# Binding a strand edge on a Bacillus recombinase domain

An exposed strand offers backbone hydrogen bonds to almost any sequence that can lie alongside it, so a binder must draw its specificity from the side chains that meet the surrounding surface. On this resolvase/invertase-type recombinase catalytic domain-containing protein from Bacillus, that surface includes helices that mix hydrocarbon with charged and polar groups. The binder is a nanobody. Every structure, gain, loss and neutral result described here is computed rather than measured.

Target sequence: MIYGYVRKSSEIQKPMLLKNIEELNQAGAEKVYCEIASESSEEKQALNELIAGLKSGDEVYLLGFNHLSRNESEVKSILEEIKARGAETKVLTK

Starting nanobody: EVQLVESGGGLVQPGGSLTLSCAASGSLSIFNEIAWYRQAPGKKRELVAGITKGGSTNYMDSVKGRFTISRDNAKNSVYLQMNSLRAEDTAVYYCAAMLRKTERFSIYYWGQGTLVTVSS

Modelled complex:
């Protein structure tokens, strides 16, 4: 399955969240997890639920790695977890 | 895993009618909103009509009075009745559903689309 994930850190960014969801779907994401959450991994409920459900052969589409985290080492840890479940990550470029 | 499947697309003359159907493999009753989107070649995807769990509807201005969205939870289906069709209604039509998990966490589902062509 092709998943999308999008996160914004505040309610002020909510209109952009809807636009990003549509961009991910237009690129081929059939199911898009979205949330408004801080950088804390414990607050990223949508991301955690997405990862927990991944199967081998799945794909996760992103508009940028910053959706996972602003911290590069946390990004790498998340990407390793996705890969460990047999899934692939794709960052979409315009 | 819930999947949305659109059907009912086809070729129709201007002024004609079509009914689109969106069937779910799971229960549609869990979704907070279900909507029809469309995308014409070279254009952005646009929201056509939506229906909430409580039955409230909304429509884009250009389809008001011509299109009607309806929901049948017993049949796990959402319908788009399209009347007085015009050439500009030609597009791939997509069914979409939104599940609100929390105030800050939602999941959006899309079908693969059905083609509607309005041409003489």
């Amino acid at each position: 399955m092709i998943y999308g994930y999008v996160r914004k850190s505040s309610e002020i960014q909510k209109p952009m969240l809807l636009k990003n969801i549509e961009e991910l779907n237009q690129a081929g994401a059939e199911k898009v997890y979205c949330e408004i959450a801080s950088e804390s991994s414990e607050e990223k409920q949508a991301l955690n639920e997405l990862i927990a459900g991944l199967k081998s052969g799945d794909e996760v589409y992103l508009l940028g790695f910053n959706h996972l985290s602003r911290n590069e080492s946390e990004v790498k840890s998340i990407l390793e977890e996705i890969k460990a479940r047999g899934a692939e990550t794709k960052v979409l470029t315009k | 895993e819930v999947q949305l499947v659109e059907s009912g697309g086809g070729l129709v003359q201007p002024g004609g009618s079509l009914t689109l159907s969106c069937a779910a493999s799971g229960s549609l009753s869990i979704f907070n909103e279900i909507a029809w989107y469309r995308q014409a070649p070279g254009k952005k995807r646009e929201l056509v009509a939506g229906i909430t769990k409580g039955g409230s509807t909304n429509y884009m201005d250009s389809v008001k009075g011509r299109f009607t969205i309806s929901r049948d939870n017993a049949k796990n289906s959402v319908y788009l009745q399209m009347n007085s069709l015009r050439a500009e209604d030609t597009a791939v039509y997509y069914c979409a559903a939104m599940l609100r998990k929390t105030e800050r966490f939602s999941i959006y589902y899309w079908g693969q689309g059905t083609l509607v062509t309005v041409s003489s």

Numbering is sequential along each chain, with no antibody scheme, and residues belong to the binder unless marked as the target's. At the outset, R104, S106 and Y108 of CDR3 and framework W110 pair their backbones with target I36, C34, V32 and E30, respectively. Each candidate is built on and compared with the current lead, the best design so far.

## The CDR3 strand

R104N/F105G/S106Y gives a large predicted loss. No reliable binding pose emerges. Glycine removes the ring that lay against target Y33, Q45, A46 and E49 and may loosen the strand, although the swaps cannot be judged separately.

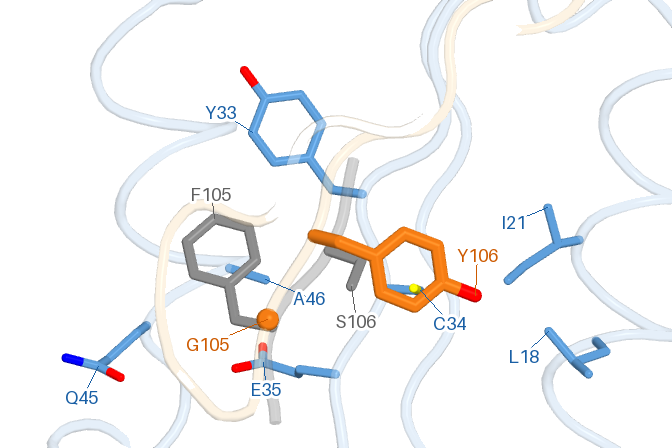
S106Y and F105G are laid onto the earlier pose near target Y33, C34 and Q45, with old side chains gray, new ones orange and target residues blue. Each close-up shows one of several predicted models, with close polar atoms joined by dashes; only those that persist from model to model count as bonds in the text.

With R104K/F105L/Y108M, predicted affinity is much lower. Charge and hydrophobic character are broadly preserved, yet the binder cannot be placed with confidence, suggesting that side-chain shape also matters.

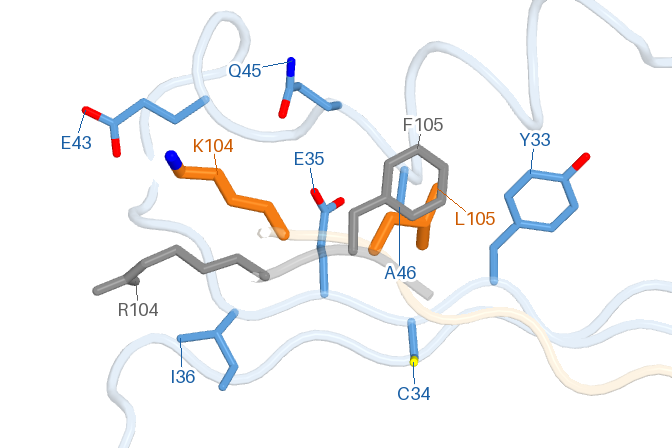
F105L and R104K are overlaid on the earlier pose beside target Y33, I36 and A46.

Y108D/Y109M also brings a large predicted loss. The tyrosines had rested on target I21, C34 and K31. Aspartate plausibly suits the nonpolar I21/C34 patch poorly, but the new pose is too uncertain to confirm this.

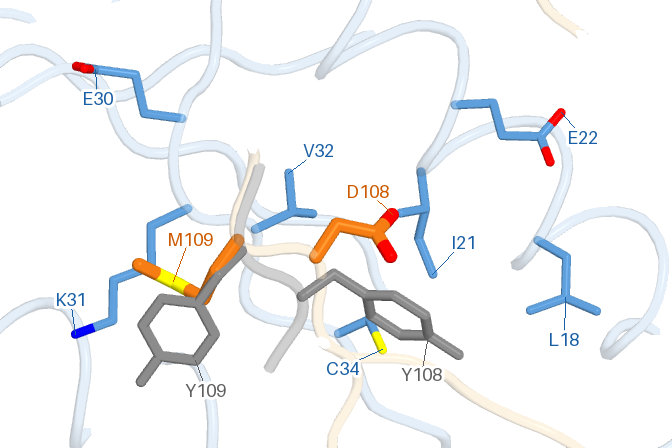
Y108D and Y109M are superimposed on the earlier pose near target I21, K31 and C34.

## Position 34 and the strand's side chains

I34F/F105I/I107V yields a predicted gain and becomes the current lead. I105 retains only target Q45 and A46, V107 still meets target K31 and Y33, and position 34 in CDR1 makes no persistent contact. Elsewhere, framework Y37 gains packing and a hydrogen bond with target E22, and R45 a backbone hydrogen bond to target Q26, suggesting a better-seated framework.

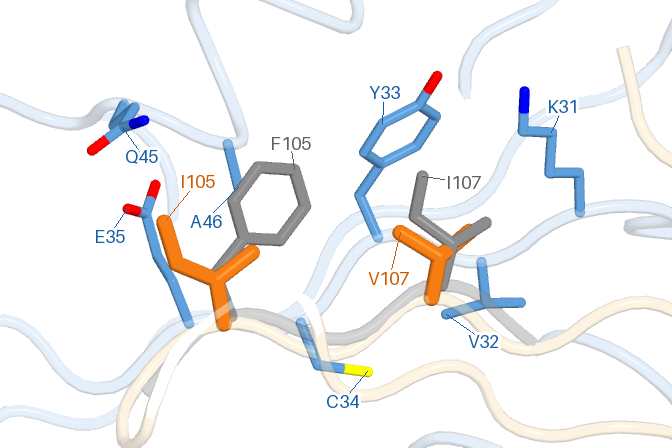
F105I and I107V are shown with target K31, Y33, Q45 and A46.

Predicted affinity is lower for F34V/I105F/V107I. Phenylalanine recovers target Y33 and E49, but R45 loses its bond to target Q26. Broader packing at 105 does not guarantee a better design.

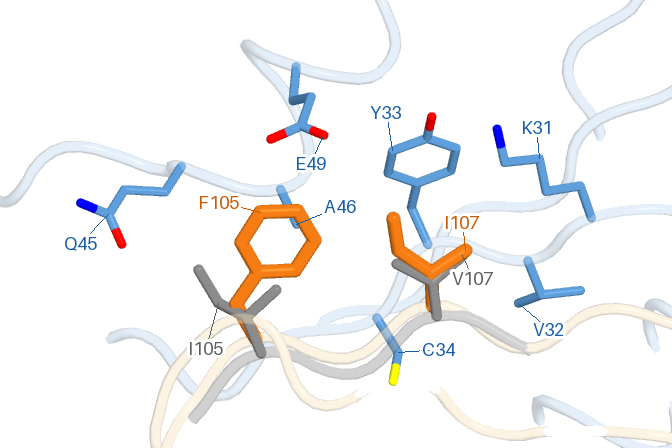
I105F and V107I appear beside target K31, Y33 and E49.

R104W/I105V produces a predicted loss. Tryptophan preserves the backbone bond and packing with target I36, whereas the shorter valine no longer reaches target Q45, a possible source of the penalty.

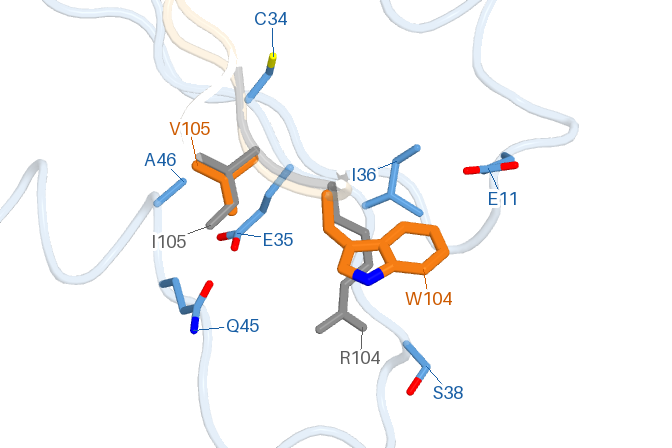
R104W and I105V are shown near target I36, Q45 and A46.

For R104L/I105Y/Y109E, the predicted loss is large. The replaced side chains had touched target I36, Q45, A46 and K31. Glutamate could in principle pair with that lysine, but no dependable pose supports this.

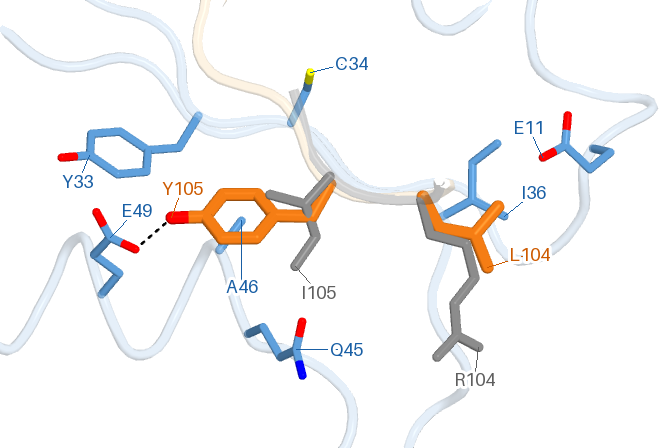
I105Y and R104L appear with target Y33, I36 and Q45.

V107M/Y108W/Y109W leaves predicted affinity much lower. M107 loses target K31, which W109 still touches, and W108 exchanges target C34 for target L18 while keeping its backbone bond. The larger side chains may fit poorly along the paired strands.

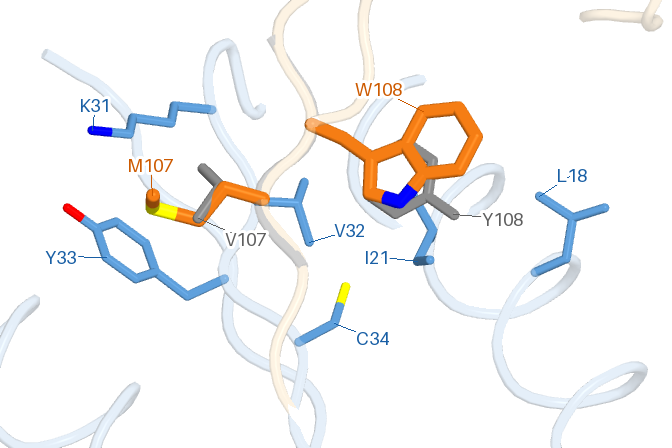
Y108W and V107M are shown among target L18, I21, K31 and Y33.

R104V/S106Y/V107I leaves predicted affinity essentially unchanged and is not retained. V104 and I107 keep their predecessors' contacts, while Y106 adds packing on target C34 and a hydrogen bond to target K14. Arginine thus seems dispensable at 104, at least in this combination.

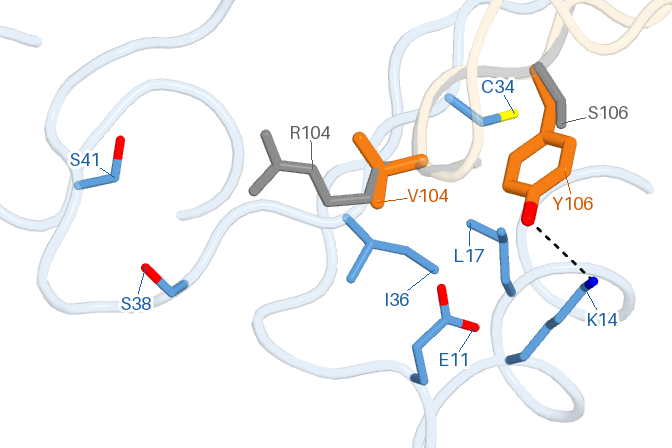
S106Y and R104V appear near target K14, C34 and I36.

F34V/V107I causes a large predicted loss. Contacts at the swapped positions are unchanged, but R45 loses its bond to target Q26, and W110 loses packing on target I21 and its hydrogen bond to target N25. Since V107I is tolerated in the preceding candidate, F34 probably supports the framework interface indirectly. The same swaps cost less when accompanied by I105F, so isoleucine is not demonstrably superior at 105.

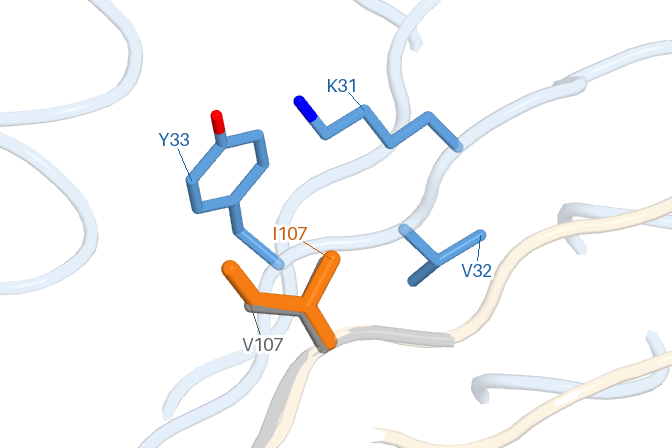
V107I is shown against target K31, V32 and Y33.

## CDR3 between the flanking helices

With I105T/Y108G/Y109V, predicted affinity is far lower. The pose becomes uncertain, plausibly because glycine leaves target I21 and C34 uncovered while the other swaps also shed hydrophobic surface.

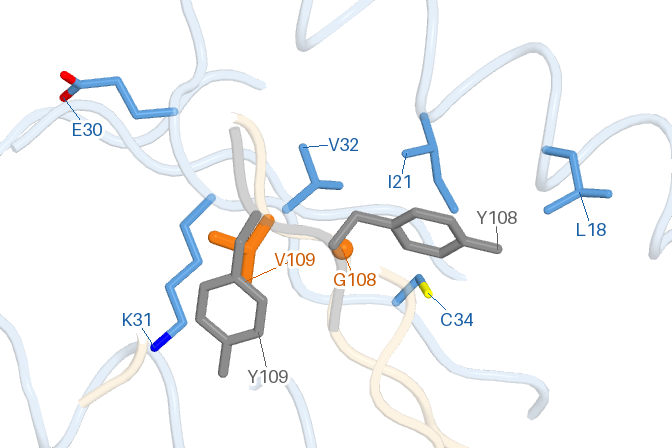
Y108G and Y109V appear beside target I21, K31 and C34.

R104D/S106F/Y108F results in a large predicted loss. Backbone pairing survives, F106 gains packing on target L17 and C34, and F108 keeps the tyrosine's contacts. However, D104 places a negative charge near target E11. Repulsion there may contribute, as may the missing hydroxyl at 108.

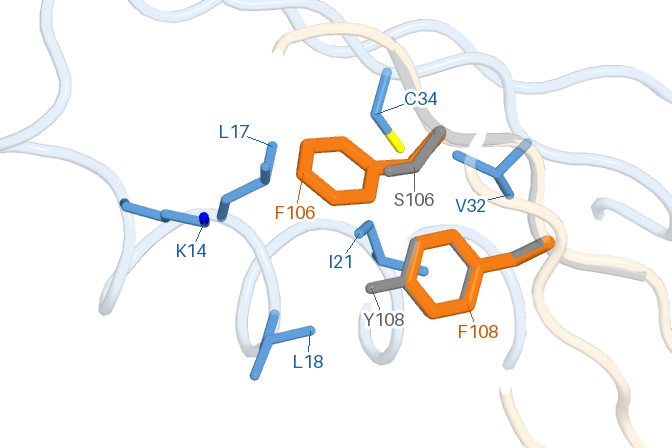
Y108F and S106F are shown with target L17, I21 and C34.

I105M/S106R is predicted to be about neutral, so the current lead stands. Methionine extends to target Y33 and E49, and K101 also packs against that glutamate, but R106 brings positive charge near target K14. These effects may cancel.

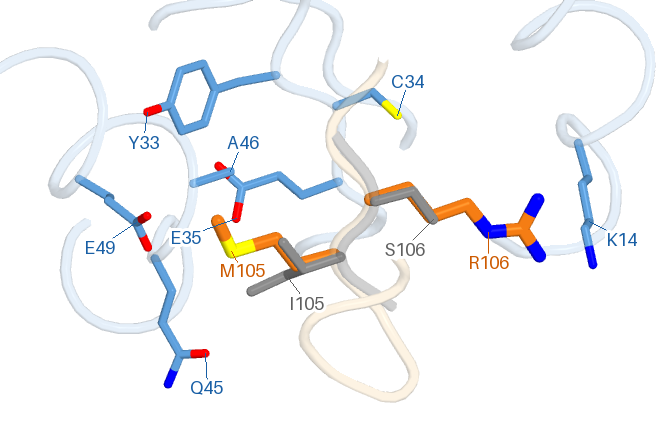
I105M and S106R appear near target K14, Y33 and E49.

R100N/Y108R/Y109L incurs a large predicted loss. No trustworthy pose is found. Removing R100 should relieve repulsion from target K14, but any benefit is probably outweighed by replacing both tyrosines and charging position 108.

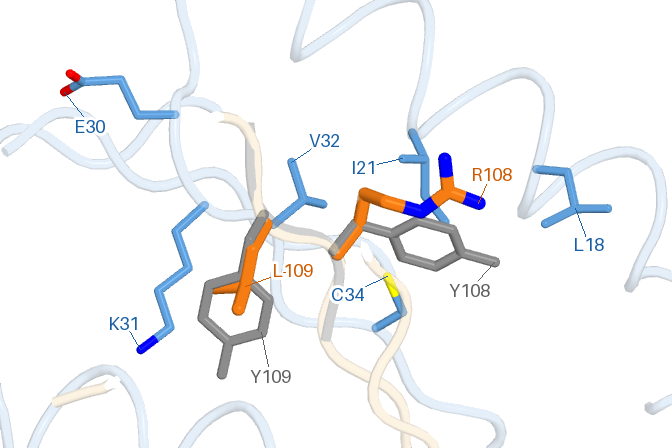
Y108R and Y109L are shown beside target I21, K31 and C34.

## CDR1, CDR2 and the adjoining CDR3

S29Y/N32S gives a predicted gain and is carried forward. Neither CDR1 position touches the target consistently before or after, so the contacts do not explain the result.

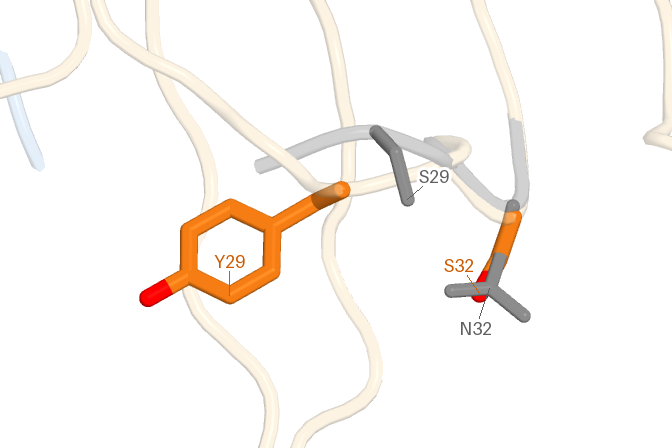
S29Y and N32S are shown with no target residue close enough to draw.

Predicted affinity is much lower with V107Y/Y108L/Y109D. The complex is no longer modelled reliably. Tyrosine may crowd target K31 and Y33, while leucine may not replace the ring over target I21 and C34.

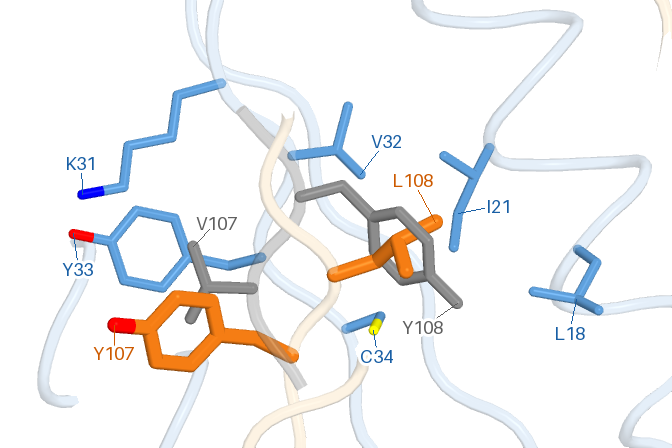
Y108L and V107Y appear among target I21, K31, Y33 and C34.

E33W/K53S/M98E has higher predicted affinity and becomes the current lead. None of these positions previously held a stable contact. W33 in CDR1 now lies against target L18 and E98 in CDR3 forms a salt bridge with target K14, while S53 in CDR2 remains uninvolved. Y108 also reaches target L18, and E1 pairs with target K31. Covering the leucine and complementing the lysines may both help, though no swap is tested alone.

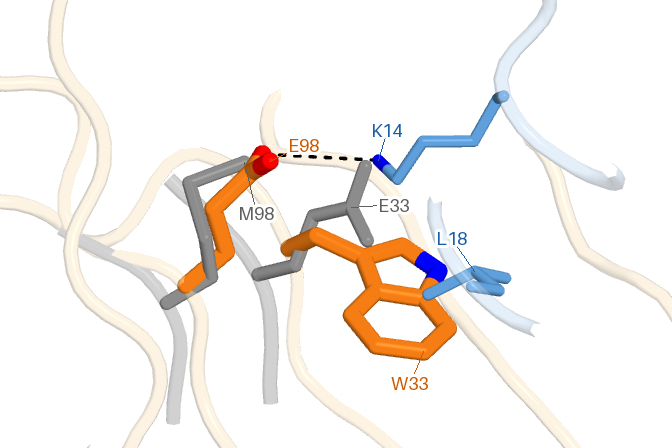
E33W and M98E are shown with target K14 and L18.

## The assembled interface

The best design combines S29Y/N32S/E33W/I34F/K53S/M98E/F105I/I107V. Its interface is modelled with confidence, and its predicted affinity is far higher than that of the starting nanobody.

Final nanobody: EVQLVESGGGLVQPGGSLTLSCAASGSLYIFSWFAWYRQAPGKKRELVAGITSGGSTNYMDSVKGRFTISRDNAKNSVYLQMNSLRAEDTAVYYCAAELRKTERISVYYWGQGTLVTVSS

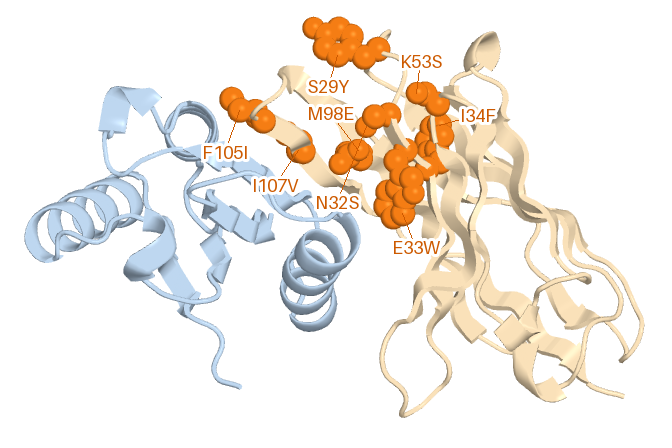
The final complex shows the target in pale blue and the binder in pale orange, with side chains changed from the start as orange spheres.

The predictions favor a binder that pairs its backbone with the target strand through positions 104, 106, 108 and 110. Beside that pairing, they favor aromatic cover of target L18 and I21 by W33, Y108 and W110, a hydrophobic side chain at 105 long enough to reach target Q45, a compact branched one at 107, and Y109 against target K31. Framework Y37 and R45 supply hydrogen bonds to the target helix, apparently helped indirectly by F34. Charges are complementary, with E98 facing target K14, E1 target K31 and K101 target E49.

The predictions argue against shrinking F34 to valine and, more tentatively, against placing like charges near target E11 or K14. Above all, they favor keeping Y108 and Y109: every candidate replacing either shows a large predicted loss, although always in company with other swaps.